Q: The target is a DUF4232 domain-containing protein from Lentzea, possibly one domain of it: MTVTGTVAAQAETSWCTGSDLVISAHRMNKPSANATAHWMRFAPAEGASCKIGGSLSNVRFLDAGGRDMNIPLAGGQTGHYVEVPVGGIHEAAVYVGSEIQGPTVTPAYMMFNLPGQNSLGDLVLVKWPSSIGTIVRVGDLTPPVG

The starting binder is an antibody Fv: VH: QVQLQESGPGLVKPSETLSLTCTVSGFSLTSYRIHWVRQAPGKGLEWLGVILDDGFPIYNTPFTSRLTISVDTSKNQFSLKLSSVTAADTAVYYCARAGDQALAHWGQGTLVTVSS VL: EIVLTQSPDFQSVTPKEKVTITCRASQSVSSFLHWYQQKPDQSPKLLIKHASTLVSGIPSRFSGSGSGTDFTLTINSLEAEDAATYYCQQSFGYDLTFGQGTKLEIK

Predicted starting complex, target first:
Amino acid sequence: MTVTGTVAAQAETSWCTGSDLVISAHRMNKPSANATAHWMRFAPAEGASCKIGGSLSNVRFLDAGGRDMNIPLAGGQTGHYVEVPVGGIHEAAVYVGSEIQGPTVTPAYMMFNLPGQNSLGDLVLVKWPSSIGTIVRVGDLTPPVG
Amino acid sequence: QVQLQESGPGLVKPSETLSLTCTVSGFSLTSYRIHWVRQAPGKGLEWLGVILDDGFPIYNTPFTSRLTISVDTSKNQFSLKLSSVTAADTAVYYCARAGDQALAHWGQGTLVTVSS
Amino acid sequence: EIVLTQSPDFQSVTPKEKVTITCRASQSVSSFLHWYQQKPDQSPKLLIKHASTLVSGIPSRFSGSGSGTDFTLTINSLEAEDAATYYCQQSFGYDLTFGQGTKLEIK
């Protein structure tokens, strides 16, 4: 046996970028008559294997013309850090709730930055599927329900 | 050691509210989720819902108007309330812990009978 | 809602036989399909997760296969202790659903 040399430190799974993810938003059944629910699926792109965690930032809901609808964001982020693996069967999710206090609105898109490592991550635009109330809570990245 | 234990009244009158508690231990409440599942006598399993660690509930469609799921982290307790019960709500009620999207740990279940 | 339909509803089986139970989803659930065993007066027990991954401690005679809409649980060489009801369950959607169950009895 002639093999010698330093065994390199085992590489850790890299942090997810926008190109590692296929992100979509989906309507859920309403939690109550005065609330809406949606979930965002963060699926791995083909061949991707990465990890991601923390909070989405700079979250905005946009109309069809790309204008900020100025919907107030009222929390949903707990400050609990969870790293979520993404790759193969592993996906991440964000759960979005809203309270209805008057008429609902129907965004065309949600725009946000992914969490980065000590910086902002990639800017992402996701098609939005249905109406929300005017007070919105956006949860942290987490494993999907189930 | 992961432990889940359901408790509740056993008998509930029609039109009243069924209230159950799932007391948990052996894992972090911020790392795992507790689902509620029921099974009517001689029937299959029916998923009721789950509560996320930020208090956001997700309910099965038929129950959205009657079901409330909550958590008290200071007591390691998850609660289920089902209002306006009928005989159709007679079932064994389970709490179960999800990891990697499968329900790997289940409580023993508690039978709730709805009867006048 | 994703509906899971199991087949058969009931099967009476001789020990040592191979048993196949199917689960069909009304729309694709990818590989997010799990199998449970439930014996009388007991809580469900997870057997197979993510279509084909055998859970630690479950006998190797159990196996799962499939993806998308069609899934199979196989018991190679049935044991008497395998008499139970078997359920499939999907976690692809936000609202988990179970199949209606398949009851196995021993002849």

Where do they meet?

A: The site spans target strands carrying Trp39, Arg41 and Tyr95, loops around Asn29, His80 and Ile89, and the chain's end, Thr142 to Gly146. Binder residues are marked VH or VL, and numbering is sequential along each chain. All structures and binding effects here are computed, not measured.

Q: VH Ile58, in CDR-H2, rests against target Met28 and Tyr95. Would a VH p.Ile58Ser design lose grip?

A: Yes, its predicted grip loosens, so the start remains the reference. No reliable pose emerges, but small, polar serine probably cannot cover that hydrophobic patch.

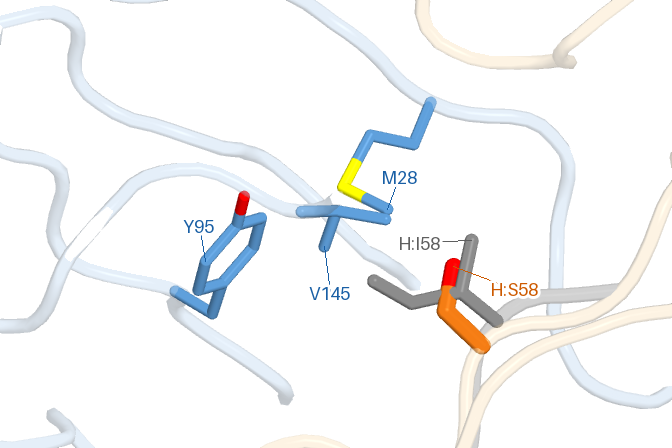
VH p.Ile58Ser overlaid on the reference pose, with the old side chain gray, the new one orange, and target Met28, Tyr95 and Val145 blue. In every panel, a dashed line is a polar contact in that particular model; a bond that most other predictions lack is treated as absent in the text.

Q: VL Tyr94, in CDR-L3, touches target Met28, Asn29 and Trp39 and hydrogen-bonds to Asn29's side chain and backbone. If the reference acquires VL p.Tyr94Ile, which way does binding move?

A: Downward, by prediction. The pose is uncertain, though isoleucine has neither the ring nor the hydroxyl that those contacts seem to need.

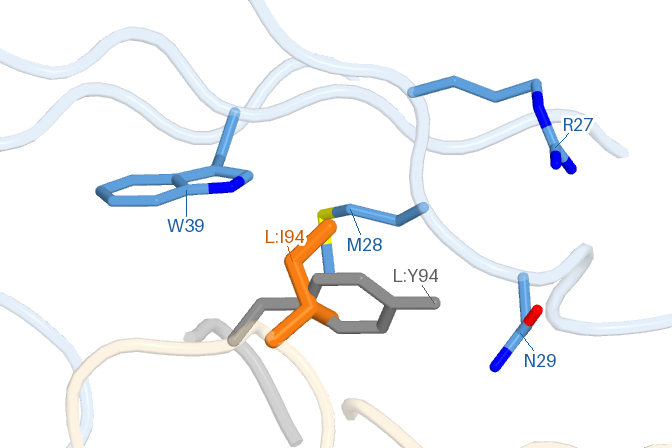
VL p.Tyr94Ile overlaid on the reference pose, beside target Met28, Asn29 and Trp39.

Q: VH Pro57 only grazes target Pro31. Up, down or flat after VH p.Pro57Val?

A: Predicted binding goes down, with no dependable pose. So faint a contact explains little; proline's rigidity may help shape CDR-H2.

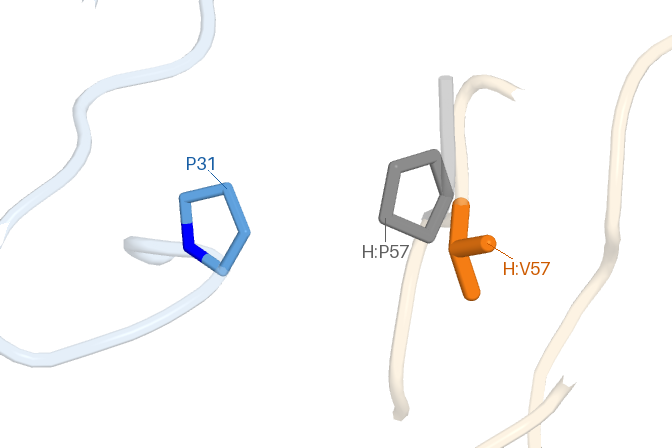
VH p.Pro57Val near target Pro31.

Q: VH His35 brushes target Val145 and Gly146, while VL Phe32 lies against target Ile89 and Glu91. Is VH p.His35Met / VL p.Phe32Tyr affinity-enhancing, affinity-reducing or neutral?

A: Strongly affinity-enhancing in the prediction, and it becomes the reference. VL Tyr32 keeps the ring's contacts and adds hydrogen bonds to target Glu91 and the Ile89 backbone. VH Met35 and VH Arg33 now both press on target Val145. The added hydroxyl, the snugger hydrophobic fit or both could be responsible.

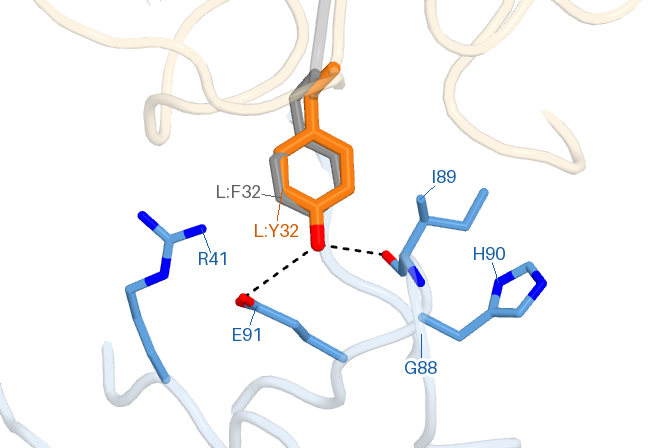
VL p.Phe32Tyr with target Ile89, His90 and Glu91.

Q: Besides touching target Val145, VH Arg33 in CDR-H1 hydrogen-bonds to Thr142 and the backbones of Pro143 and Pro144. Would VH p.Arg33His lose grip?

A: Yes, its modelled grip loosens greatly. No pose is trustworthy, but the shorter histidine probably cannot reproduce arginine's spread of hydrogen bonds.

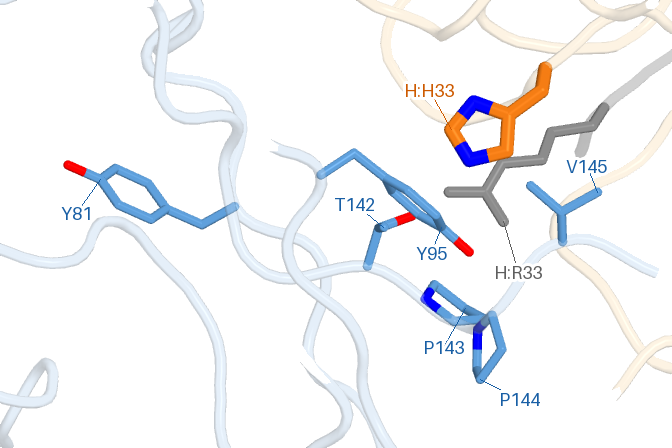
VH p.Arg33His beside target Thr142 to Val145.

Q: Suppose the reference acquires VH p.Arg33His/p.Met35His, replacing that arginine and the methionine against target Val145. Which way does binding move?

A: Far downward, as computed. VH His33 bonds to target Thr142 and the Pro143 backbone but misses Pro144, and VH His35 only skims Val145 and Gly146. Elsewhere, VH Asp54 gains a salt bridge to target Arg137, while VL Phe92 loses its backbone bond to target Arg41. A poorer hold on the target's tail is the likely cost.

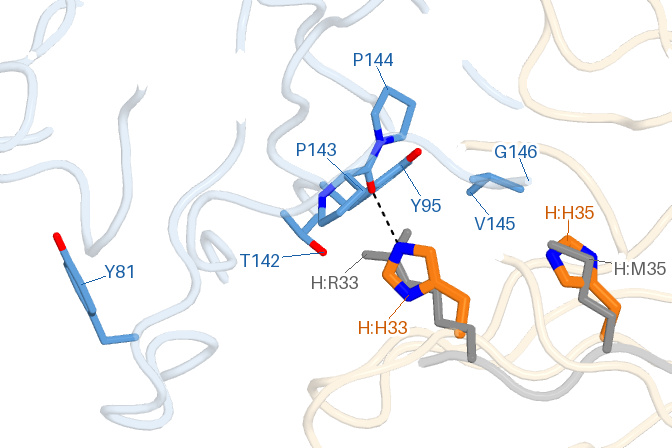
VH p.Arg33His/p.Met35His beside target Thr142 to Gly146.

Q: VH Asp54 sits against target Gly76, and its backbone bonds to target Arg137. Up, down or flat after VH p.Asp54Trp?

A: Sharply down, the prediction says, and the pose is unresolved. Tryptophan may be too bulky for this spot beside the target loop.

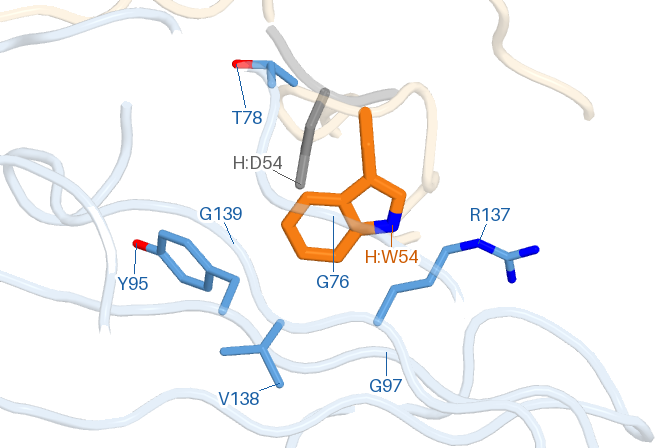
VH p.Asp54Trp with target Gly76, Thr78 and Arg137.

Q: VH Ala104, in CDR-H3, makes no lasting target contact. How would you classify VH p.Ala104Asp?

A: As affinity-reducing, by prediction. Aspartate makes no steady contact either, but VL Phe92 loses its backbone bond to target Arg41. The new charge may act indirectly by unsettling the binder's loops.

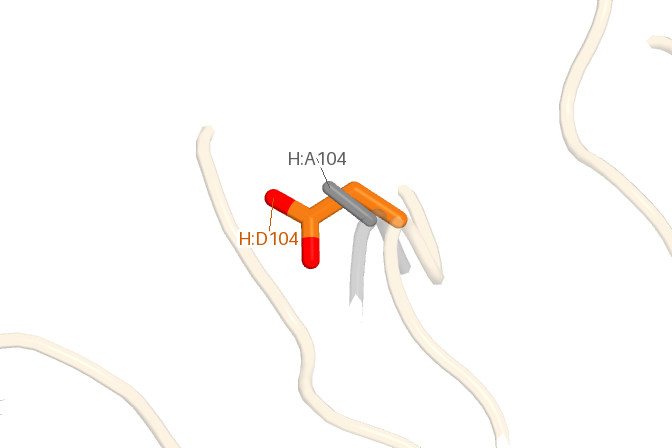
VH p.Ala104Asp, with no target residue close enough to draw.

Q: VH Arg33 holds the target's tail, whereas VH Ile34 has no consistent target contact. Would VH p.Arg33His/p.Ile34Val lose grip?

A: Yes, a much looser grip is expected. VH Val34 stays off the target, and VH His33 reaches target Thr142, Pro143 and Val145 but again lacks the Pro144 bond. CDR-H2 gains contacts with target Thr142 and Arg137 and sheds others with Val96 and Val145. Histidine is the likely cause, since it does great harm alone.

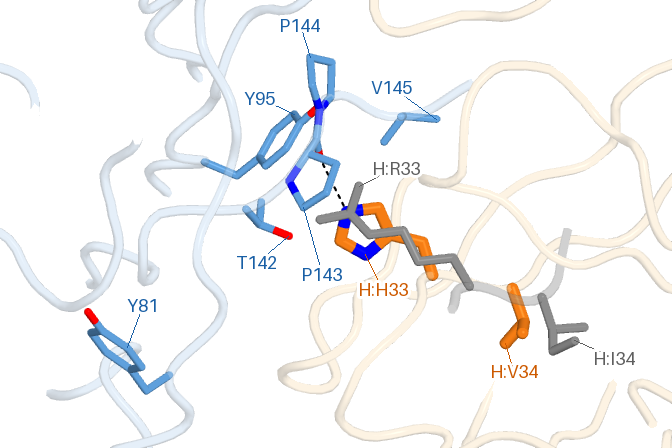
VH p.Arg33His/p.Ile34Val beside target Thr142 to Val145.

Q: VH Asp53 hydrogen-bonds to target Thr78 and His80, and VH Phe56 covers target Met28, Ala37 and Tyr95 to Gly97. Where would VH p.Asp53Val/p.Phe56Met move binding?

A: Steeply downward in the model, with no convincing pose. Valine cannot make those side-chain bonds, and methionine lacks a flat ring to lay over the strands. Either loss could dominate.

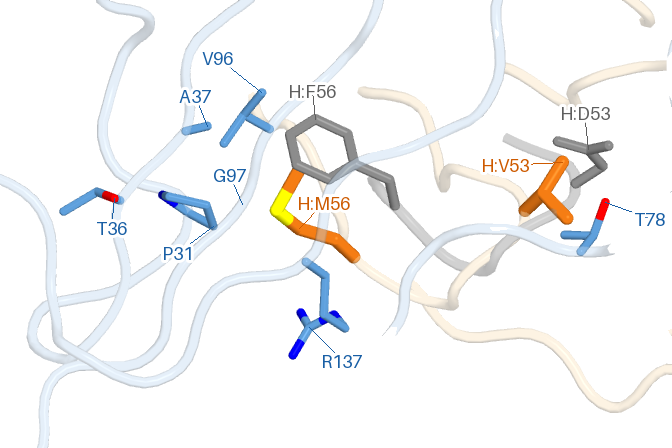
VH p.Asp53Val/p.Phe56Met with target Ala37, Thr78, Val96 and Gly97.

Q: VH Gln101 lightly touches target Ile89, Pro144 and Gly146, and VL Tyr32 bonds to target Ile89 and Glu91. Up, down or flat after VH p.Gln101Leu / VL p.Tyr32Leu?

A: Predicted binding goes far down. The new contacts are uncertain. Both leucines remove hydrogen-bonding groups, a plausible cause, but their effects cannot be separated.

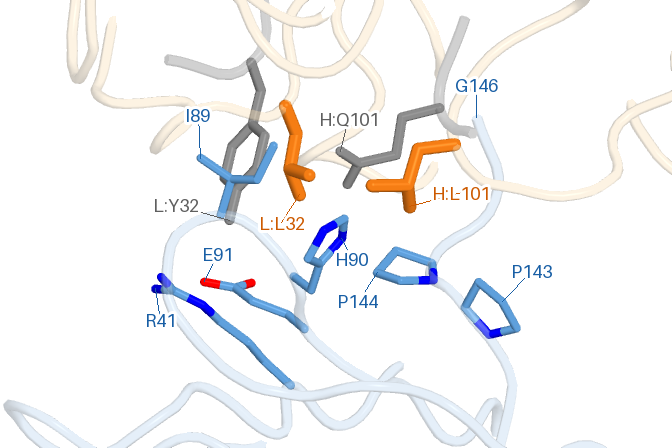
VH p.Gln101Leu / VL p.Tyr32Leu with target Ile89, Glu91, Pro144 and Gly146.

Q: VL Tyr94 still bonds to target Asn29 and leans on Met28 and Trp39. Would VL p.Tyr94Met lose grip?

A: Yes, its computed grip loosens severely. Methionine touches target Met28 and Tyr95 but gives up Trp39 and both Asn29 bonds, and the VL Phe92 bond to target Arg41 disappears. As with isoleucine, hydrophobic bulk alone seems insufficient.

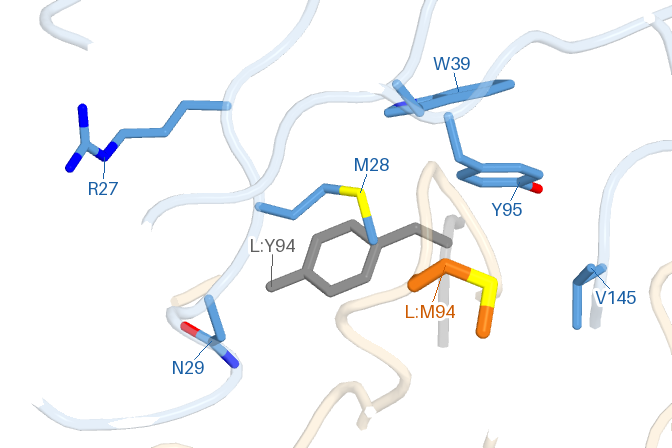
VL p.Tyr94Met with target Met28, Asn29, Trp39 and Tyr95.

Q: VH Thr30 nestles against target His80. If the reference takes on VH p.Thr30Ser, which way does binding move?

A: A long way downward, by prediction. Serine merely grazes target Val82, and two hydrogen bonds vanish: VH Arg33 to target Pro144 and VL Phe92 to target Arg41. Threonine's extra methyl may help seat CDR-H1.

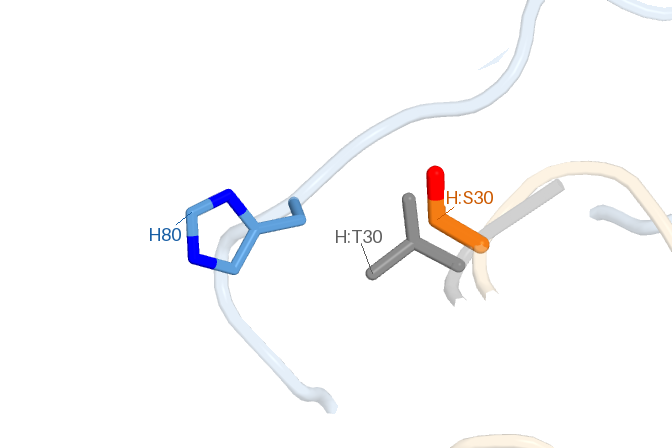
VH p.Thr30Ser beside target His80.

Q: VH Ile34 has no steady partner on the target. Up, down or flat after VH p.Ile34Val alone?

A: Predicted binding goes up, and this design becomes the reference. Valine has no steady partner either, so contacts don't explain the gain. The smaller side chain may settle CDR-H1 differently. This also supports blaming histidine in the earlier pairing.

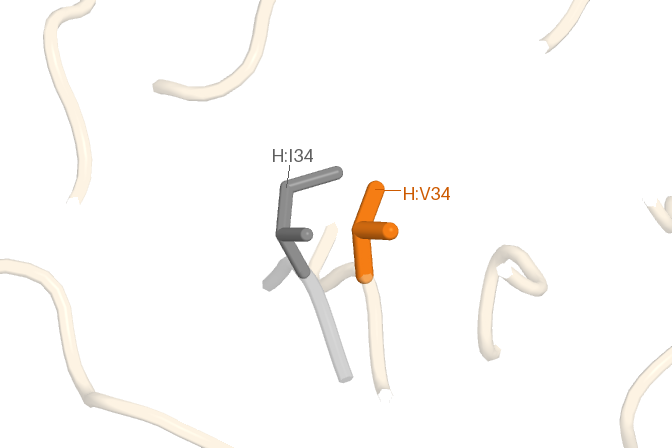
VH p.Ile34Val, with no target residue within drawing range.

Q: VH Phe56 now lies on target Met28, Tyr95 and Val96. VL Phe92 rests against target Arg41 and bonds to it through its own backbone. How would you classify VH p.Phe56Ser / VL p.Phe92Glu?

A: Heavily affinity-reducing, as modelled, and without a credible pose. Glutamate might seem a good partner for arginine, but removing two aromatic rings probably sacrifices too much packing. Neither change can be singled out.

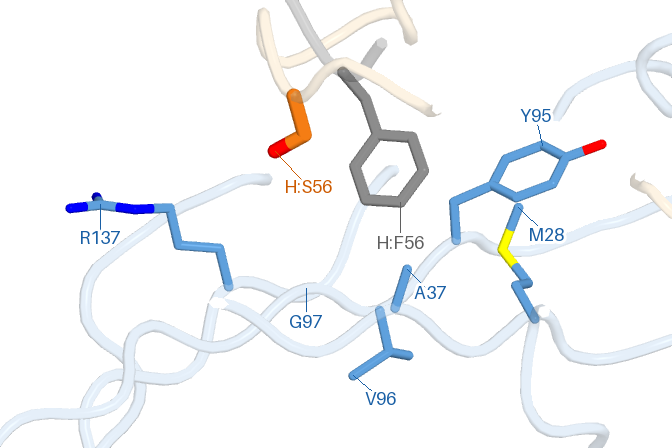
VH p.Phe56Ser with target Met28, Tyr95 and Val96.

Q: In this reference, VH Asp54 only skims target Gly76, Thr78, Arg137 and Gly139, and VH Gly99 has no lasting target contact. Would VH p.Asp54Asn/p.Gly99Glu lose grip?

A: No, its predicted grip tightens, and both changes are kept. VH Asn54 fits against target Gly76 and bonds to its backbone, while VH Asp53 gains a bond to target Thr78 and packing with Thr78 and His80. VH Glu99 makes no steady contact, and VL Tyr32 loses its packing with target Glu91. Unlike aspartate, asparagine can donate a side-chain hydrogen bond to a backbone carbonyl, which may help, though the glutamate could contribute indirectly.

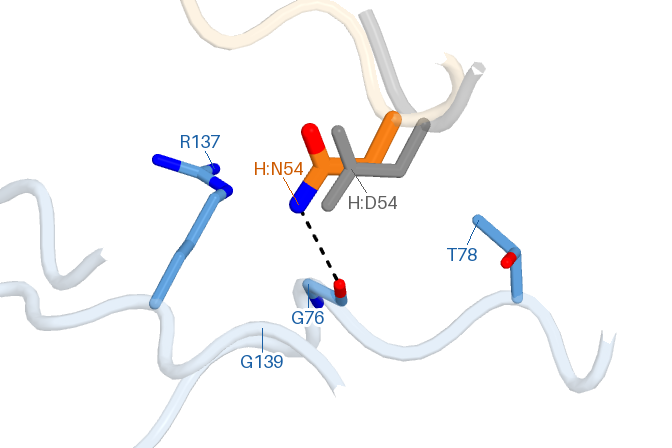
VH p.Asp54Asn with target Gly76, Thr78, Arg137 and Gly139.

Q: Which design ranks best overall?

A: The one carrying VH p.Ile34Val/p.His35Met/p.Asp54Asn/p.Gly99Glu and VL p.Phe32Tyr. Its interface is confidently modelled, and its predicted binding is far better than the start's: VH: QVQLQESGPGLVKPSETLSLTCTVSGFSLTSYRVMWVRQAPGKGLEWLGVILDNGFPIYNTPFTSRLTISVDTSKNQFSLKLSSVTAADTAVYYCARAEDQALAHWGQGTLVTVSS VL: EIVLTQSPDFQSVTPKEKVTITCRASQSVSSYLHWYQQKPDQSPKLLIKHASTLVSGIPSRFSGSGSGTDFTLTINSLEAEDAATYYCQQSFGYDLTFGQGTKLEIK

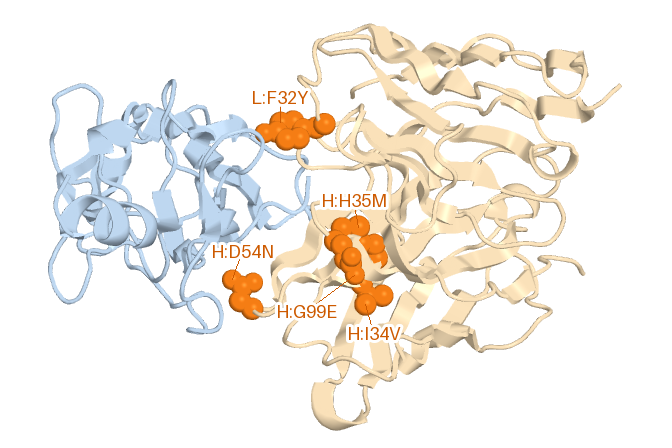
The whole final complex, with the target pale blue, the binder pale orange and side chains that differ from the start as orange spheres.

Q: What does this target want from a binder?

A: The predictions favor hydrophobic packing surrounded by hydrogen bonds. Aromatic VH Phe56 and branched VH Ile58 cover the target patch at Met28 and Tyr95. Long VH Arg33 bonds along the target's tail, VL Tyr94 bonds to target Asn29, and VH Thr30 appears to help position CDR-H1. VH Val34 is preferred to isoleucine despite making no steady contact.

On the evidence of paired changes only, they also favor VL Tyr32 at target Ile89 and Glu91, hydrophobic VH Met35, aromatic VL Phe92 at target Arg41, and compact, polar VH Asp53 and VH Asn54 along the target's Gly76 to His80 loop.

They disfavor trading interface rings for smaller or aliphatic side chains, histidine at VH 33, serine at VH 30 or 58, tryptophan at VH 54, valine in place of VH Pro57, and aspartate at VH 104.